A phenylalanine on one strand of the target lies within reach of both a strand and a helix of the binder, with a tyrosine and a charged loop close by. The target is a peptidase C-terminal archaeal/bacterial domain-containing protein from a Campylobacterales bacterium, possibly just one domain of it, and the binder is a 76-residue miniprotein.

Target sequence: MRNLKQAGYNYMSTRGTLLKRGHYKTFKVFFYKGNSYAIFGTGDKSVKDLDVQVYDKDWNVVAEDYANSGPIYAVQVSPEQTGVFYVRTSMYDGKGYFFQTIGWK

Starting binder sequence: DEKNKILLKYVKYLKKKLEEFKKDVKKEGGKFNFKVEYDKKTKEIDFEFNFNGVPAKKFFGFQKWLSGFFDKVRAQ

Modelled complex:
């Protein structure tokens, strides 16, 4: 999140909700081939360990767990095809609101 | 159901601040849209914010405010 503009990314969206320990939330997104997408997750003060998995339309993993432990995740996706992708945020430790920010370039 | 009443007041306030931010962004030539939903059974707020042409300073200020707001919501 904090380095998106420094890396030349444009801000696209921020999404989130309350997430309990051991639970996950999956957001559907539409990505275009030719763009590079950066996906950052952060949380409120009670969030301890967040992870991310990105799936294509057929539910194949195309990116995951860039920062394996801690309250932040970051992953980059350069889609091989234009279409639907799924971004799953998992709360491994803590409970609270998470903020998924997506940028593109 | 007192918790729902409190959280609905937070949601109303959130939507007011989001409308203010939308107008502020528009003055700078950008676009901001939002969707906020509250589930009375789970007592969870779902949000989606979309940005176009929003300057970094405004984006960062918004994100900082948002984090503080949801710290308060979570504490309910």
């Amino acid at each position: 999140m904090r380095n998106l503009k420094q890396a030349g990314y444009n801000y696209m969206s921020t999404r989130g909700t309350l997430l309990k320990r051991g639970h996950y939330k999956t957001f559907k997104v539409f990505f275009y081939k030719g763009n590079s997408y950066a996906i950052f997750g952060t949380g409120d003060k009670s969030v301890k360990d967040l992870d991310v998995q990105v799936y294509d339309k057929d539910w194949n993993v195309v990116a995951e767990d860039y920062a394996n432990s801690g309250p932040i995740y970051a992953v980059q996706v350069s889609p091989e095809q234009t279409g639907v992708f799924y971004v799953r945020t998992s709360m491994y430790d803590g409970k609270g609101y998470f903020f998924q920010t997506i940028g593109w370039k | 159901d007192e918790k729902n009443k409190i959280l609905l007041k937070y949601v109303k306030y959130l939507k007011k601040k989001l409308e203010e931010f939308k107008k502020d962004v528009k003055k700078e030539g950008g676009k901001f849209n939002f969707k906020v939903e509250y589930d009375k059974k789970t007592k969870e707020i779902d949000f989606e914010f979309n940005f176009n042409g929003v300057p970094a300073k405004k984006f960062f200020g918004f994100q900082k405010w948002l984090s503080g707001f949801f710290d308060k919501v979570r504490a309910q």

All structures and changes in binding described here come from a model's predictions, with nothing measured at the bench.

That phenylalanine is the target's F99, and the tyrosine is Y97. The binder's second strand runs along target residues M12 to T17, making backbone hydrogen bonds through I45, F47, F49 and F51. Its second helix lays L66 and F70 against target F99 and brings D71 and R74 to the target's D44–S46 loop. Each candidate is made from, and compared with, the current lead, which is initially the starting design.

With F70W/R74V, the binder is far less likely to bind, by the model. In the lead, F70 rests on target Y97 and F99, while R74 forms a salt bridge with target D44 and a hydrogen bond with target S46. The candidate cannot be placed reliably, so its contacts are unknown. Tryptophan may be too bulky and valine too short, but their effects cannot be separated.

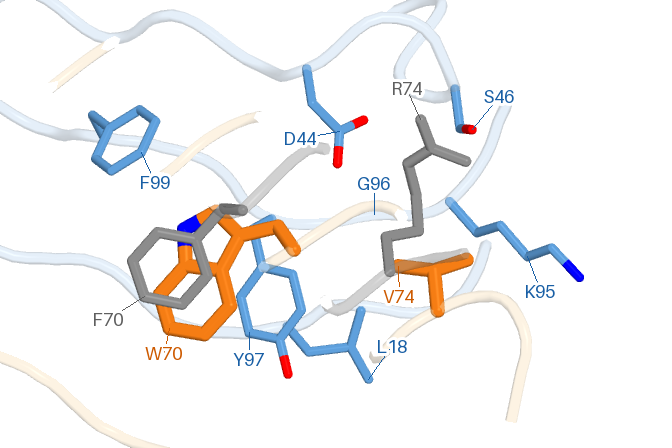
F70W/R74V near target L18, D44, S46, Y97 and F99, with old side chains in gray, new ones in orange and target residues in blue. Here and below, any dashes link polar atoms that lie close in one sampled model; only those that persist from model to model count as bonds in the text.

Q63L leaves the predicted likelihood of binding about the same. This helix glutamine touches target M1 and hydrogen-bonds to target T14. Leucine instead meets target F40, as do the binder's F59 and F60, so nonpolar contact may make up for the lost bond. The lead is unchanged.

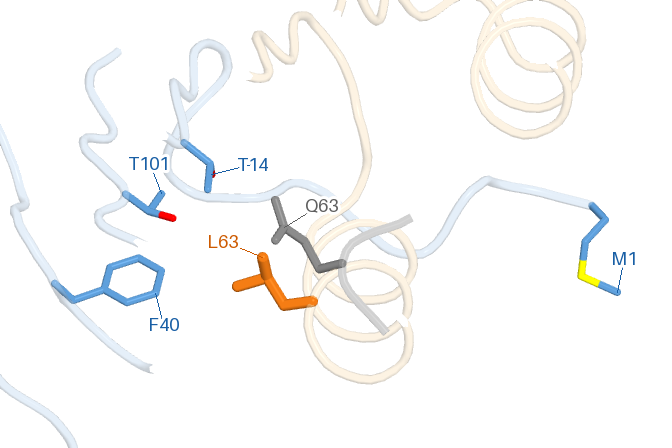
Q63L with target M1, T14, F40 and T101.

F49D makes binding far less likely, by the model. The binder's F49 lies against target T14 and pairs with it backbone to backbone, but the aspartate candidate has no dependable position on the target. Aspartate keeps the backbone groups, yet it replaces a large ring with a charge and is a poor strand former, which could undermine the pairing.

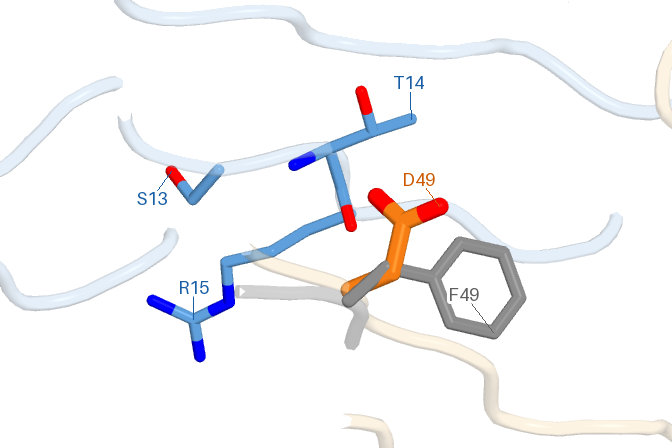
F49D, laid onto the earlier design's pose, with target S13, T14 and R15.

The model finds F70M about as likely to bind as the lead, and it is not kept. Methionine covers target Y97 and F99 as the phenylalanine does, suggesting that a flexible nonpolar chain can stand in for the ring. Among shifts elsewhere, binder G53 gains a backbone hydrogen bond to target N10, and binder D71 loses its bond to target K45.

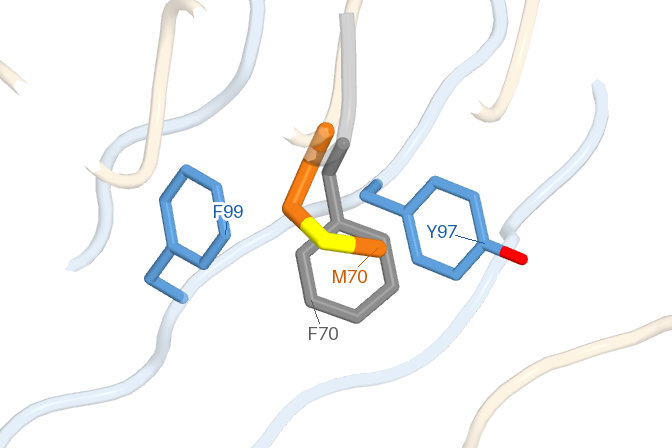
F70M against target Y97 and F99.

The pair F47W/Q63T gives a candidate far less likely to bind, by the model. In the lead, F47 fits against target R15, G16 and F99 and shares a backbone hydrogen bond with G16, while Q63 bonds to target T14. No trustworthy complex emerges for the candidate. Since leucine is tolerated at 63, crowding by tryptophan is a reasonable suspicion, although threonine, a weak helix former, could also contribute.

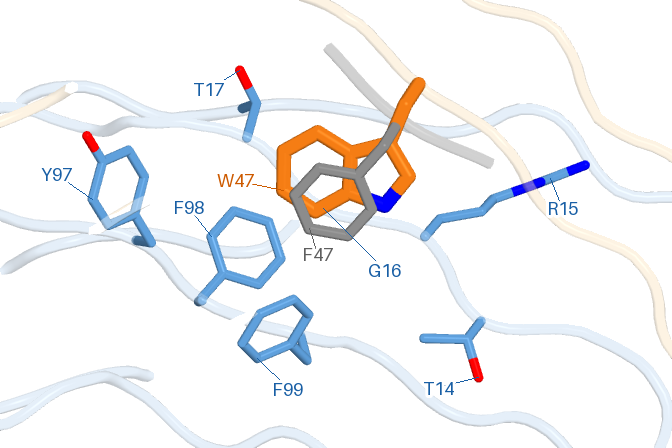
F47W with target R15, G16, Y97, F99 and their neighbours.

L66M makes no appreciable difference to the prediction. Both side chains reach from the helix to target F99, and their similar size and nonpolar character probably make them interchangeable. The hydrogen bond from binder Q63 to target T14 disappears without evident cost, and the lead keeps its leucine.

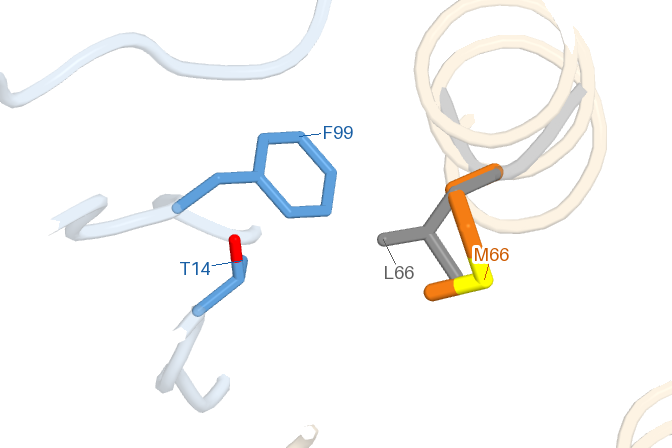
L66M with target T14 and F99.

With D71N, the binder is more likely to bind, by the model, and this candidate becomes the current lead. The aspartate touches target K45 and hydrogen-bonds to its backbone, but also sits close to the like charge of target D44. Asparagine preserves the contact and the bond with a neutral group of nearly the same shape. Relief of repulsion is the likely explanation.

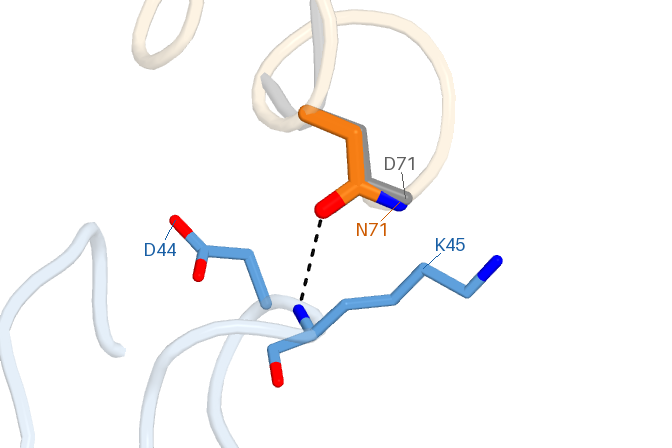
D71N beside target D44 and K45.

E44K/R74M raises the modelled likelihood of binding, and both substitutions are carried forward. At binder position 44, lysine touches target L18 just as glutamate does. At 74, methionine gives up the salt bridge to target D44 and the hydrogen bond to target S46, settling instead against target L18, K95, G96 and Y97. Binder Q63 also leaves target M1. The new nonpolar contact could explain the gain, but the charge reversal at 44 comes with it, so neither can be given the credit.

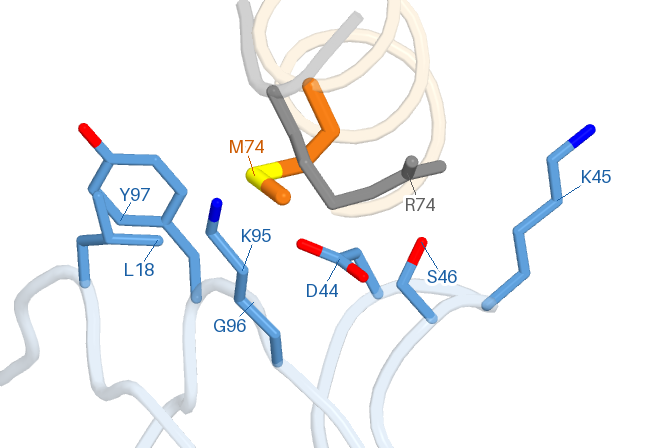
R74M among target L18, D44, S46, K95, G96 and Y97.

By the model, S67R is more likely to bind, and it takes over as the current lead. The helix serine only grazes target G43, D44 and F99. Arginine is long enough to hydrogen-bond to the G43 backbone and lie along target D44, K45 and F99. It appears to fill unused space, and its positive charge may suit the neighbouring aspartate. Elsewhere, binder F60 trades target R2 for Y11, and binder A56 loses touch with target K5.

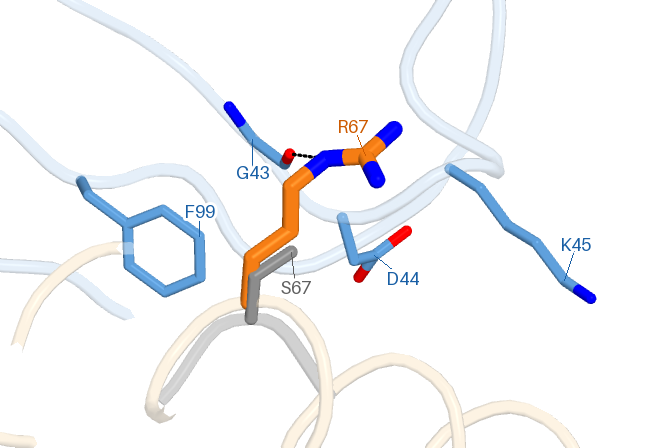
S67R with target G43, D44, K45 and F99.

For A56D, the predicted chance of binding is essentially level with the lead's. The alanine, early in the helix, touches target Y11. Aspartate adds a hydrogen bond to that tyrosine and a salt bridge to target K5, while binder F59 loses target T101. The new polar bonds may do little more than repay the cost of displacing water, and the substitution is not adopted.

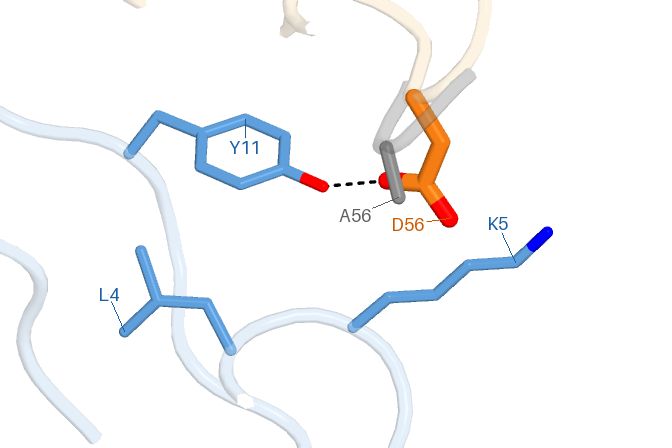
A56D with target L4, K5 and Y11.

A56L likewise leaves the binder about as likely to bind, by the model. Leucine exchanges the alanine's contact with target Y11 for target L4 and M12. Binder N50 gains a hydrogen bond to target S13, but binder F51 draws away from target Y11, S13 and T14. This end of the interface seems to rearrange without net benefit, so alanine stays.

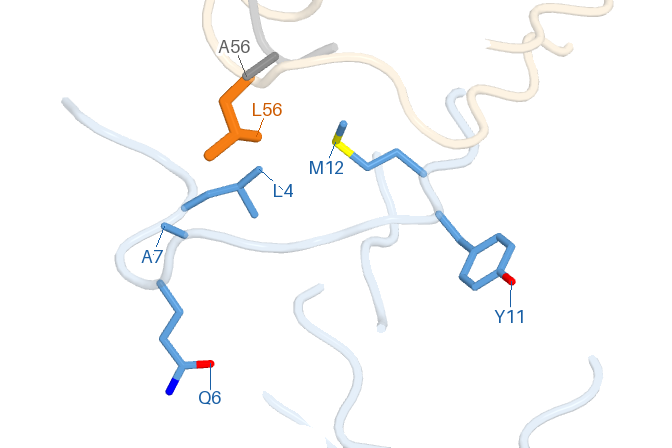
A56L with target L4, Q6, A7, Y11 and M12.

The L66D candidate is far less likely to bind, by the model. Aspartate still reaches target F99, but sets a carboxylate against a ring that leucine or methionine covers with a nonpolar chain. Burying that charge is probably costly. Farther along, binder F51, A56 and F59 lose their contacts with target M12, Y11 and T101, respectively.

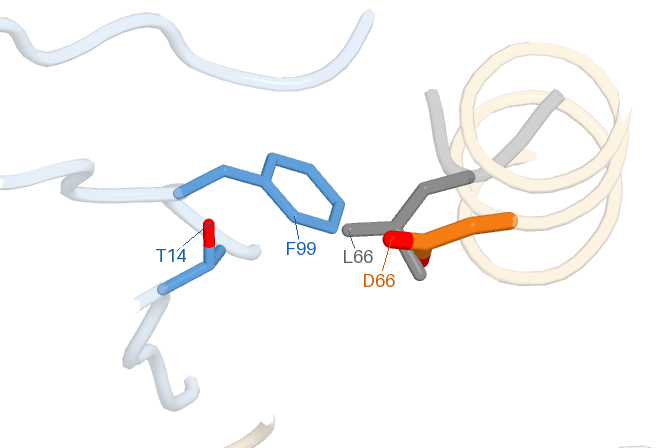
L66D with target T14 and F99.

K44A has no clear effect on predicted binding, and the lead retains lysine. Alanine touches target L18 in the same way, with no changes elsewhere. The lysine's length and charge therefore seem dispensable. This points toward M74 as the source of the earlier paired gain, though removal of the binder's glutamate may also have helped.

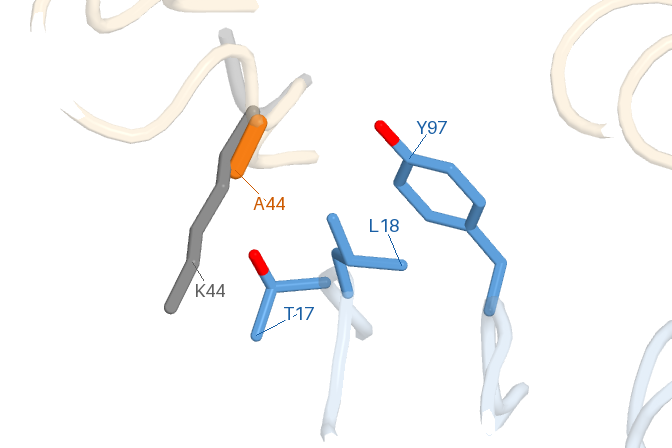
K44A with target T17, L18 and Y97.

The model rates E48N about as likely to bind as the lead, which stays in place. The strand glutamate forms a salt bridge with target R15, whereas asparagine keeps only the contact. The ion pair apparently adds little, perhaps because water competes for both charges.

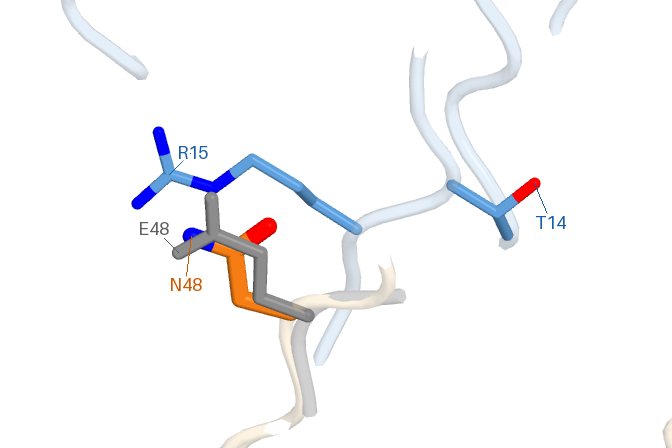
E48N with target T14 and R15.

With F59M, the modelled likelihood of binding hardly moves. The helix phenylalanine spans target Y11 and T101, while methionine reaches only Y11. Binder A56 and F60 also leave that tyrosine, and binder Q63 loses its bond to target T14. The contacts do not explain why these losses cost so little, and the lead keeps F59.

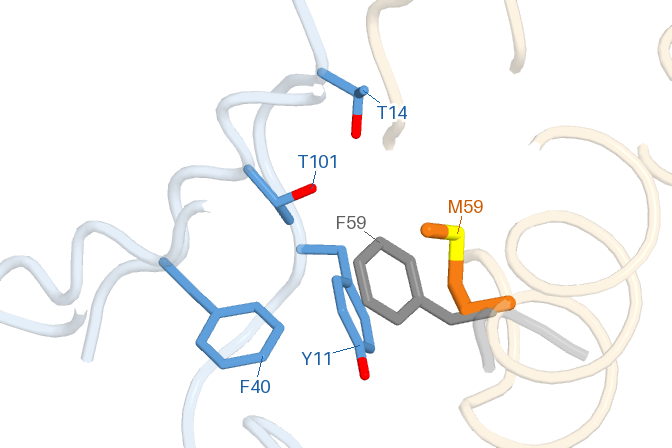
F59M with target Y11, T14, F40 and T101.

I45L/F51L leaves the binder far less likely to bind, by the model. Leucine at 45 keeps the backbone hydrogen bonds to target T17 and Y97 and still rests on Y97. Leucine at 51 retains only target Y11, losing the phenylalanine's contacts with target M12, S13 and T14 and its backbone bond to M12. Binder A56 and F60 slip off Y11 too. The pattern suggests that strand pairing frays at 51, although neither substitution is tested alone.

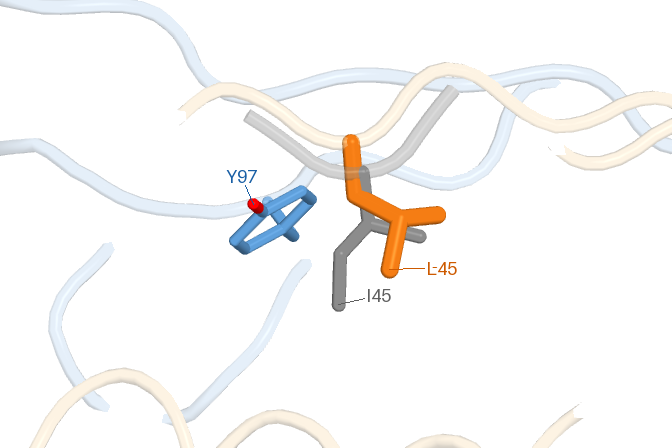
I45L beside target Y97.

A56R is, by the model, neither clearly more nor less likely to bind, and it is set aside. Arginine touches target Y11 as alanine does, while binder F60 loses that contact. With small, acidic, nonpolar and basic residues all faring alike, position 56 probably has room to spare.

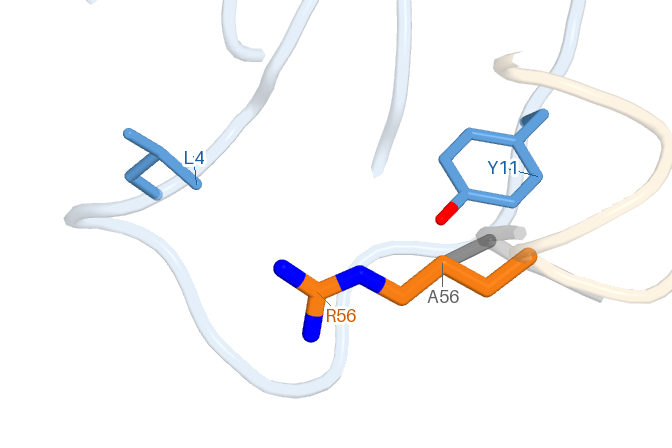
A56R with target L4 and Y11.

V54I keeps the prediction at about the lead's level and is not carried forward. The valine, in a binder loop, only brushes target Y11, and the larger isoleucine makes fuller contact. However, binder A56 and F60 shift from Y11 toward the target's N-terminus, and binder R67 loses target F99, so gains and losses may cancel.

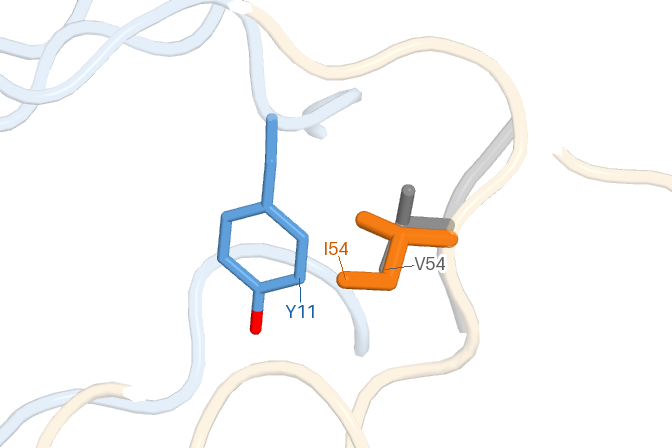
V54I beside target Y11.

The best design overall carries E44K/S67R/D71N/R74M. By the model, it is far more likely to bind than the starting design, and its interface is predicted with confidence.

Final binder sequence: DEKNKILLKYVKYLKKKLEEFKKDVKKEGGKFNFKVEYDKKTKKIDFEFNFNGVPAKKFFGFQKWLRGFFNKVMAQ

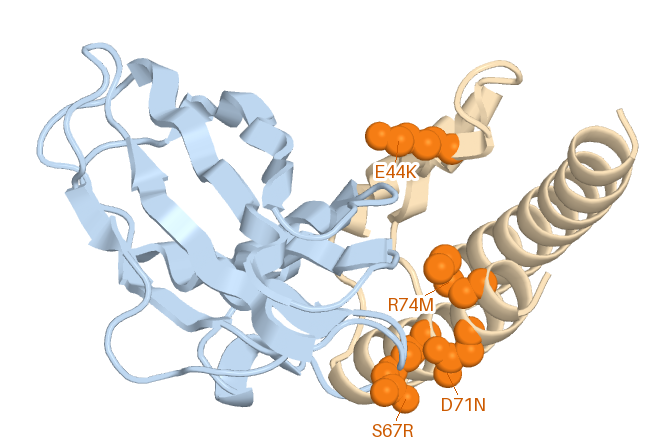
The whole final complex, with the target in pale blue, the binder in pale orange and the side chains that differ from the start as orange spheres.

The predictions favor a binder strand paired along target M12 to T17, with phenylalanines at binder positions 47, 49 and 51. Aspartate at 49 is strongly disfavored, and tryptophan at 47 and leucine at 51 are suspect, each having been tried only with a second substitution. Over target F99 and Y97, the helix does well with nonpolar side chains: leucine or methionine at 66, and phenylalanine or methionine at 70. Aspartate at 66 should be avoided, and tryptophan at 70 treated with caution.

Beside the target's G43–K45 stretch, the model prefers a long arginine at binder position 67 and a neutral asparagine at 71, which keeps its hydrogen bond without bringing negative charge near target D44. Methionine at 74, reaching target L18 and Y97, is favored in combination with the replacement of binder E44, where lysine and alanine serve about equally. Binder positions 48, 54, 56, 59 and 63 tolerate the single substitutions tried, and adding a salt bridge or extra bulk near target Y11 brings no predicted gain.